# Reshaping a minibinder against a CobE/GbiG domain protein

The starting design was a helical minibinder of 94 residues, modelled against a CobE/GbiG C-terminal domain-containing protein from Alphaproteobacteria. Every structure and binding effect described here was computed, and none was measured.

Target sequence: MIAGIGFKSTVTITSFNELFESYIKRYSAFTVATSKEKAINAVFLKFVSTNHLKLVQIEEDAIYNIITPTVSHLSKKFKNVGSFCEAAALAAGGSASKIICERKISSDRLATIAIAETDGD

Starting binder: SKIAEFEAVLAEYKARGEELAALEDAAEKAGNVKEMERLEKEAEKLMPQIIKEMEKIEKEIKKEKSPRRRRRLQELLRMFFSLFRFVESLQPGH

Co-folded model of the target and the binder:
Amino acid sequence: MIAGIGFKSTVTITSFNELFESYIKRYSAFTVATSKEKAINAVFLKFVSTNHLKLVQIEEDAIYNIITPTVSHLSKKFKNVGSFCEAAALAAGGSASKIICERKISSDRLATIAIAETDGD
Amino acid sequence: SKIAEFEAVLAEYKARGEELAALEDAAEKAGNVKEMERLEKEAEKLMPQIIKEMEKIEKEIKKEKSPRRRRRLQELLRMFFSLFRFVESLQPGH
């Protein structure tokens, strides 16, 4: 189980703790994934450390290739495969992974989560 | 011309995207979650409009015989794509 996590720069520890209690614990999704750029955020890193989560950092291009079609794919019509957090979960989970919890948004709208099931069980 | 038409639409959509970004930033700082949600939905409406223009530009690139005009169309396509990513960044969790 992998939790893909997205957030705004103004995110708070309360935003993340809400997602932890509501989704990470429920799905036992203690491996969290986000972009390398977001993974330097101090609030996020404290959240990861405090809860003993495993962090997987994803290349920005890998995430955007999932959620935003490249110019060469525009003729196929854009299909919203998922949000940032869904793309991060799938990128970390690999080609056989699938979303089992679609994007959920914290009550303050500052953080998001999605859960992917991996083929490795 | 088609190029001038695309340039005008780009300016219009860019101005709208910038307006939405400023309003979203203010709503976020105020903790106004209802307004944040409204603005996220407005940005979501703009995204398919940008994609539609990019599809039109792709068709024009295929028809264009002038190398200079084709390069301008390709540049416009990249500018619309950059705008799409900017507007997309207004969605929750970005």

On the binder's first helix, E24 formed a salt bridge with target K8, while E28 lay against target K8, T10 and L110. The second helix gathered V33, M36, E37 and E40 around target R109, and the third ran past target Y64, T68 and V71. In the tail, G93 made a backbone hydrogen bond with target F7, and H94 reached target K38 and F84.

Each mutant was compared with the parent sequence, meaning the best design up to that point.

## The tail and the neighbouring helices

The first mutant combined F84M and G93N, and was predicted to diminish binding sharply. Binder F84, on the third helix, had only grazed target T68 and F78, while G93 had paired with the backbone of target F7. The mutant could not be placed reliably. Glycine may suit that close approach, but the two changes could not be separated.

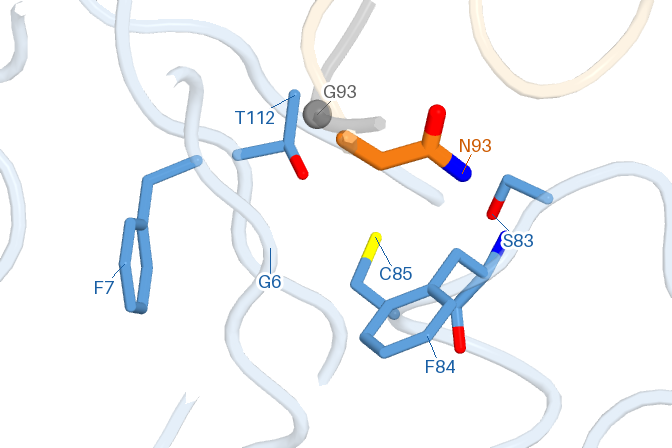
G93N near target G6, F7, S83 and F84, with the old side chain in gray, the new one in orange and target residues in blue. Each close-up shows one of several predicted models, with close polar atoms joined by dashes; the discussion ignores those that don't recur across predictions.

With H94Y, predicted affinity rose. The binder's last residue kept its backbone hydrogen bond to target K38 and its contact with target F84, and now also reached target Y64 and I67. The larger ring probably covered more of this hydrophobic patch. This mutant became the parent sequence.

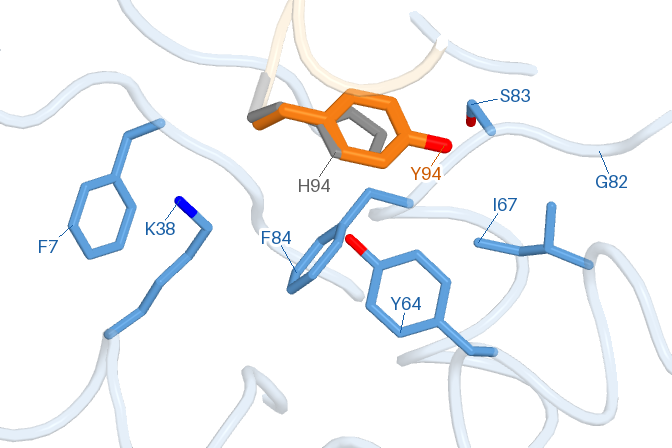
H94Y among target K38, Y64, I67 and F84.

E58Q, on the second helix, left predicted binding essentially unchanged. Glutamate and glutamine both rested against target V71, suggesting that the charge mattered little here. The change was not kept.

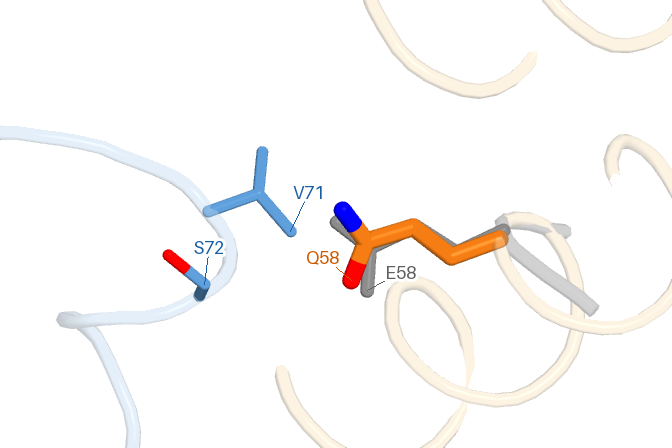
E58Q beside target V71 and S72.

The tail mutant Q91L ranked far lower. Either side chain merely brushed target K8, so the local contacts did not explain the drop. Elsewhere, binder E28 and M36 lost target K8 and binder I51 lost target L74. New contacts, including a salt bridge from binder E40 to target K8, apparently did not compensate.

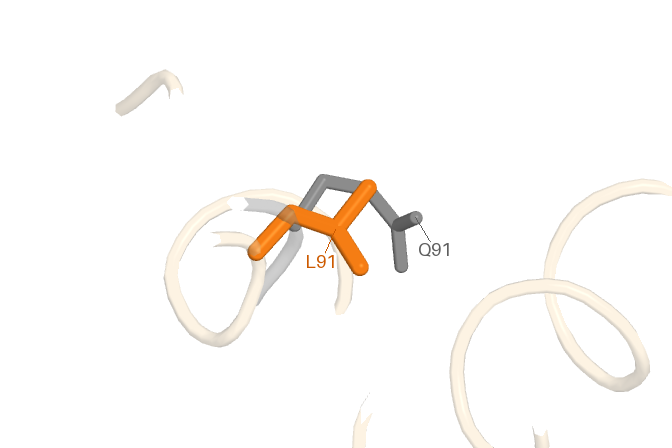
Q91L, with no target residue near enough to be drawn.

Predicted binding was weaker with K52E, R70K, F81M and Y94H together. Binder positions 52 and 70 stayed clear of the target, and M81 met target T68 as phenylalanine had. Restoring histidine at 94 gave up target Y64 and I67. That reversal of the earlier gain was the likeliest cause, though the other changes may have contributed.

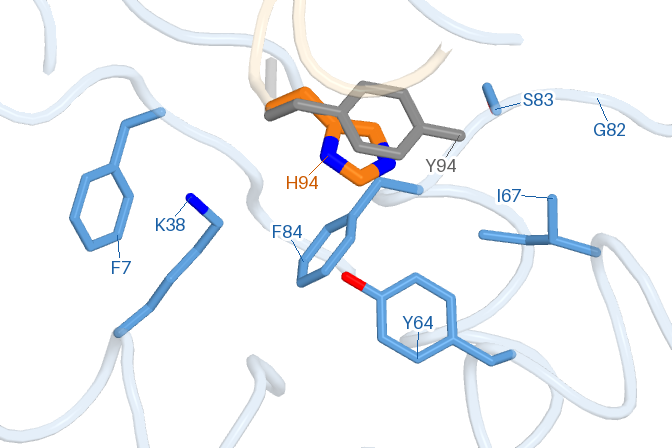
Y94H among target K38, Y64, I67 and F84.

The combination of E40M, E58R, F84L and Y94F made predicted affinity fall steeply, and no dependable complex emerged. Methionine could not replace binder E40's salt bridge with target R109. The other changes reversed a charge beside target V71, removed a ring lying against target T68, L74 and F78, and took the hydroxyl off binder Y94. Their separate costs were unknown.

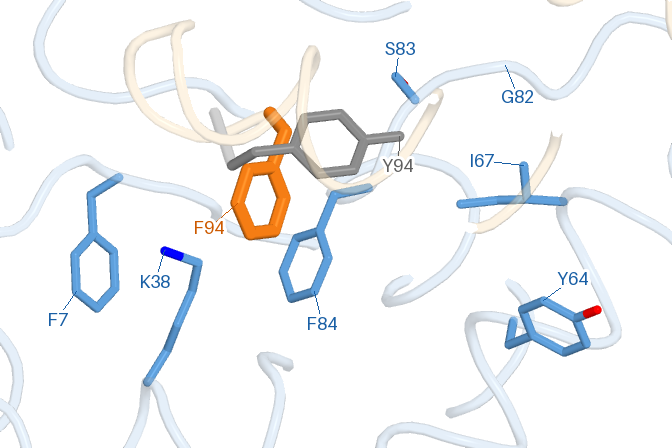
Y94F among target K38, Y64, I67 and F84.

## Along the second and third helices

Pairing E58Q with E88W was predicted to boost binding. On the third helix, E88 had touched only target I67. Tryptophan spread across target Y64, I67 and F84 and hydrogen-bonded to the backbone of target G82, a good match for a broad ring with a single hydrogen-bond donor. Binder Q91 also settled against target S83 and F84, while binder Y94 left target Y64 and Q58 left target V71.

Since E58Q alone had been neutral, the tryptophan probably supplied the gain. Both changes entered the parent sequence.

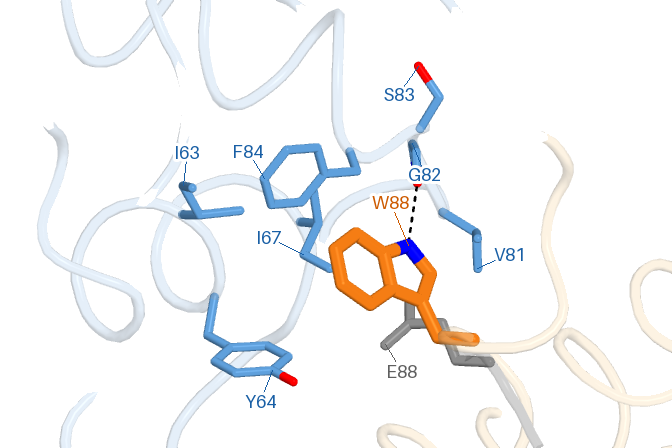
E88W with target Y64, I67, G82 and F84.

A mutant carrying E37Y, E40M, E55R and R85H ranked much lower, and its position on the target was uncertain. Binder E37 and E40 had both engaged target R109, R85 had leaned on target Y64, and E55 had made no lasting contact. Removing acids beside an arginine was a plausible cost, but was not tested alone.

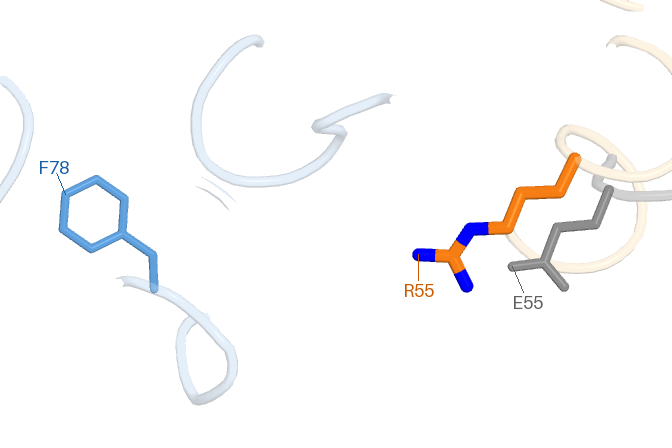
E55R near target F78.

With E37L, E55R, L77I and Y94R, predicted binding was far weaker. Binder L37 still met target R109, while R55 and I77 gained contacts with target S75 and V71, respectively. In the parent sequence, Y94 had lain against target K38 and F84 and hydrogen-bonded to target E60. Arginine kept only a backbone hydrogen bond to target K38 and brought a like charge close to that lysine. Binder Q91 also lost its hold on target S83 and F84. Disruption of the tail may therefore have outweighed the new contacts.

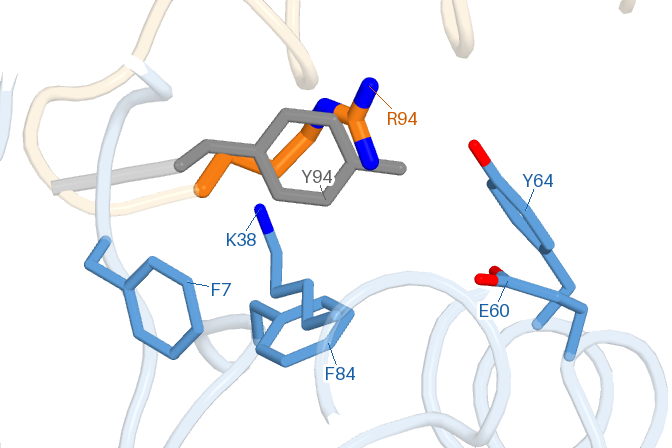
Y94R with target K38, E60 and F84.

E55Y alone ranked lower. Neither side chain at this second-helix position touched the target consistently, so the contacts offered no explanation.

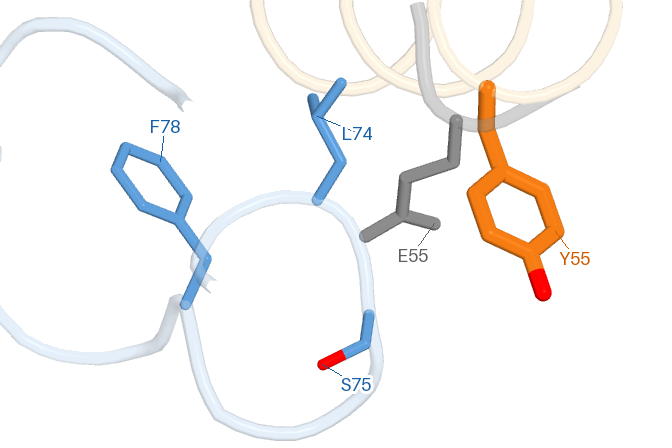
E55Y near target L74, S75 and F78.

## The target's K8 and R109 loops and the stretch around V81

Together, E28K, V33L, M54I and Q91R were predicted to diminish binding greatly, and the mutant found no convincing placement. Binder E28 had hydrogen-bonded to target T10 next to target K8, where another lysine could be repelled. V33 had fitted against target D108 and R109, Q91 had hydrogen-bonded to the backbone of target F84, and M54 had been out of contact. No single change could be blamed.

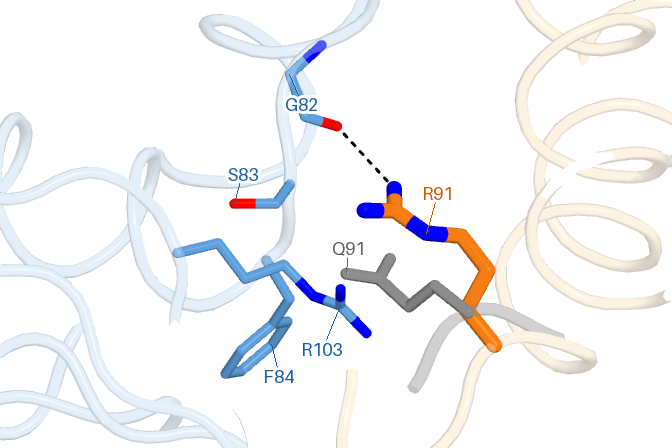
Q91R beside target G82, S83, F84 and R103.

Predicted affinity fell a long way with V33K, M36I, I51A and Q91F. Binder positions 33 and 36 both let go of target R109, although A51 picked up target L74. F91 traded target S83 and F84 for a backbone hydrogen bond to target K8. The binder shifted, pulling E28 off target K8 and T10, which suggested that the original placement depended on some of the replaced side chains.

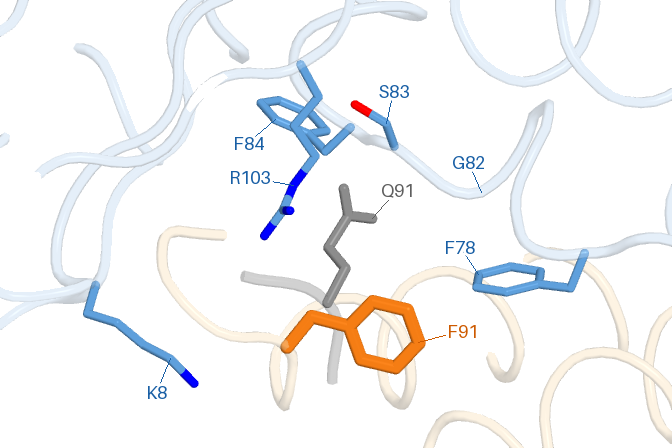
Q91F with target K8, S83, F84 and R103.

The mutant with E24L, M47L, P48N and F81K ranked higher. Binder L24 gave up the salt bridge to target K8, and K81 only skimmed target Y64 where phenylalanine had rested on target V71. On the second helix, L47 made a new hydrophobic contact with target V81, which N48 also approached. Binder F84 gained target Y64, and binder R85 formed a salt bridge with target D61.

The helices may have seated better overall, but no individual change could take the credit. All four joined the parent sequence.

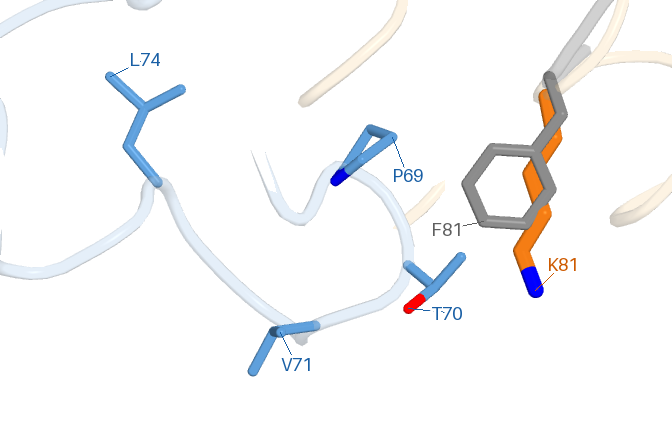
F81K near target P69, T70, V71 and L74.

## Across the face, from Y64 to S72

F84M by itself made predicted binding much weaker. The binder's phenylalanine had spanned target Y64 and V81, whereas methionine held only Y64. The binder moved, and its E28 came away from target K8 and T10. Despite new contacts, including a salt bridge from binder K81 to target D61, the rigid ring seemed important for positioning. This also fitted the earlier mutants containing F84M or F84L.

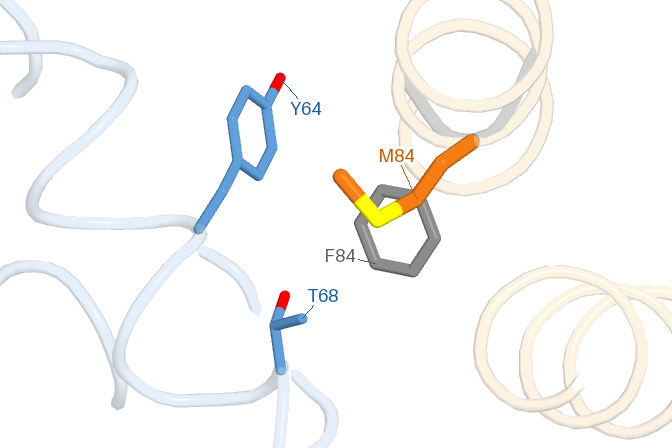
F84M near target Y64 and T68, with the old binder laid onto the new pose.

E28R, V33A, L47I and Y94W in combination ranked far lower and yielded no trustworthy complex. They put a positive charge near target K8, trimmed the side chain meeting target D108 and R109, altered the branching against target V81, and removed the hydroxyl that could bond to target E60. Any of these could have contributed.

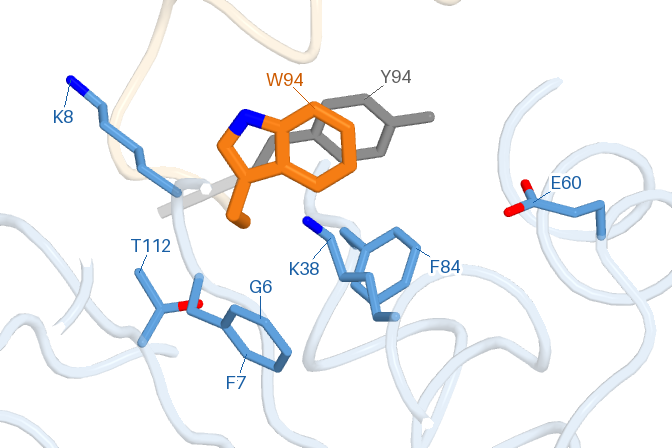
Y94W among target F7, K38, E60 and F84.

For E28Q, E40Q, R85M and G93K, predicted affinity fell heavily. Neither glutamine kept the contacts its glutamate had made with the target's loops. Binder M85 lost the salt bridge to target D61, and K93 lost the backbone pairing with target F7. The binder docked differently, with those two residues against target L55 and K54. Removing so many polar anchors at once probably left little to favor the original site.

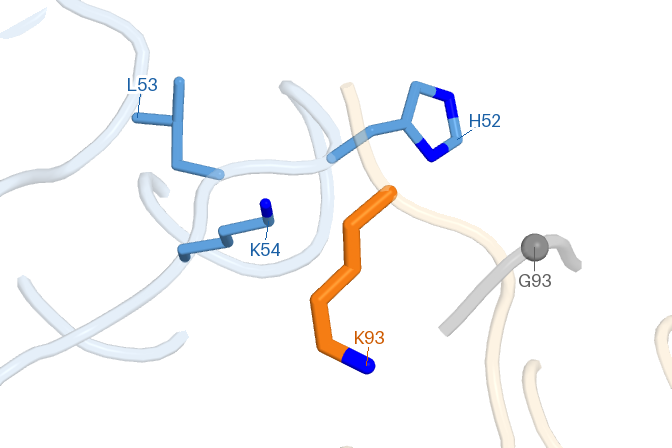
G93K near target H52, L53 and K54, with the old binder laid onto the new pose.

Q58E ranked about level with the parent sequence. Glutamine had lightly touched target V71 and S72, and glutamate formed a hydrogen bond to that serine. The bond brought no evident advantage, in line with the earlier swap here, and Q58 stayed.

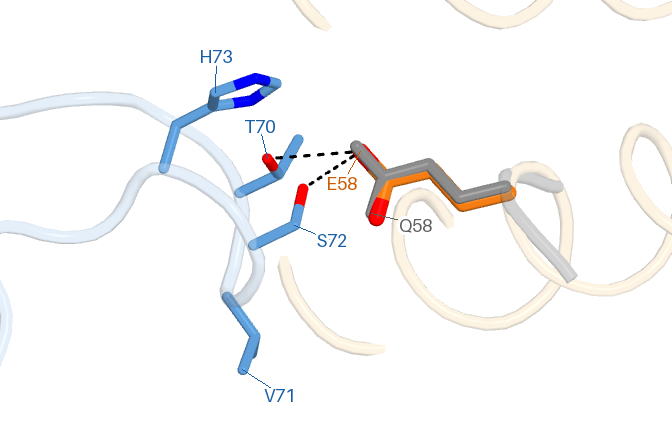
Q58E beside target V71, S72 and H73.

## What this target wants from a binder

The best design carried E24L, M47L, P48N, E58Q, F81K, E88W and H94Y. It ranked far higher than the starting design, and its interface was predicted with confidence.

Final binder: SKIAEFEAVLAEYKARGEELAALLDAAEKAGNVKEMERLEKEAEKLLNQIIKEMEKIQKEIKKEKSPRRRRRLQELLRMFKSLFRFVWSLQPGY

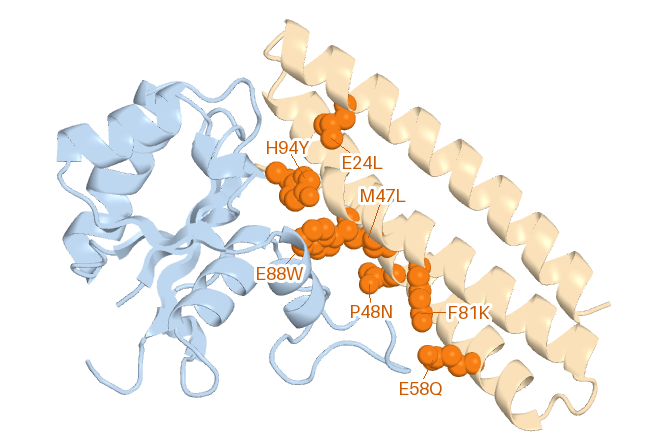
The final complex, with the target in pale blue, the binder in pale orange and side chains that differ from the start as orange spheres.

The predictions favored aromatic side chains over the target's hydrophobic patch. Binder F84 spanned target Y64 and V81, W88 covered target Y64, I67 and F84, and Y94 lay on target K38 and F84 while bonding to target E60. Binder L47 and I51 added aliphatic contacts with target V81 and L74. In the tail, Q91 and G93 hydrogen-bonded to the target's backbone.

The favored designs also kept binder E28 at target K8 and T10, and V33, M36, E37 and E40 around target R109. In the best of them, binder R85 paired with target D61. Support for these positions, as for G93, came from combined changes and was less direct. Binder position 58 accepted either glutamate or glutamine.

The predictions argued most clearly against methionine at binder position 84, leucine at 91 and tyrosine at 55. More tentatively, they disfavored removing the acids at 28 and 40, or placing positive charges beside target K8 and K38.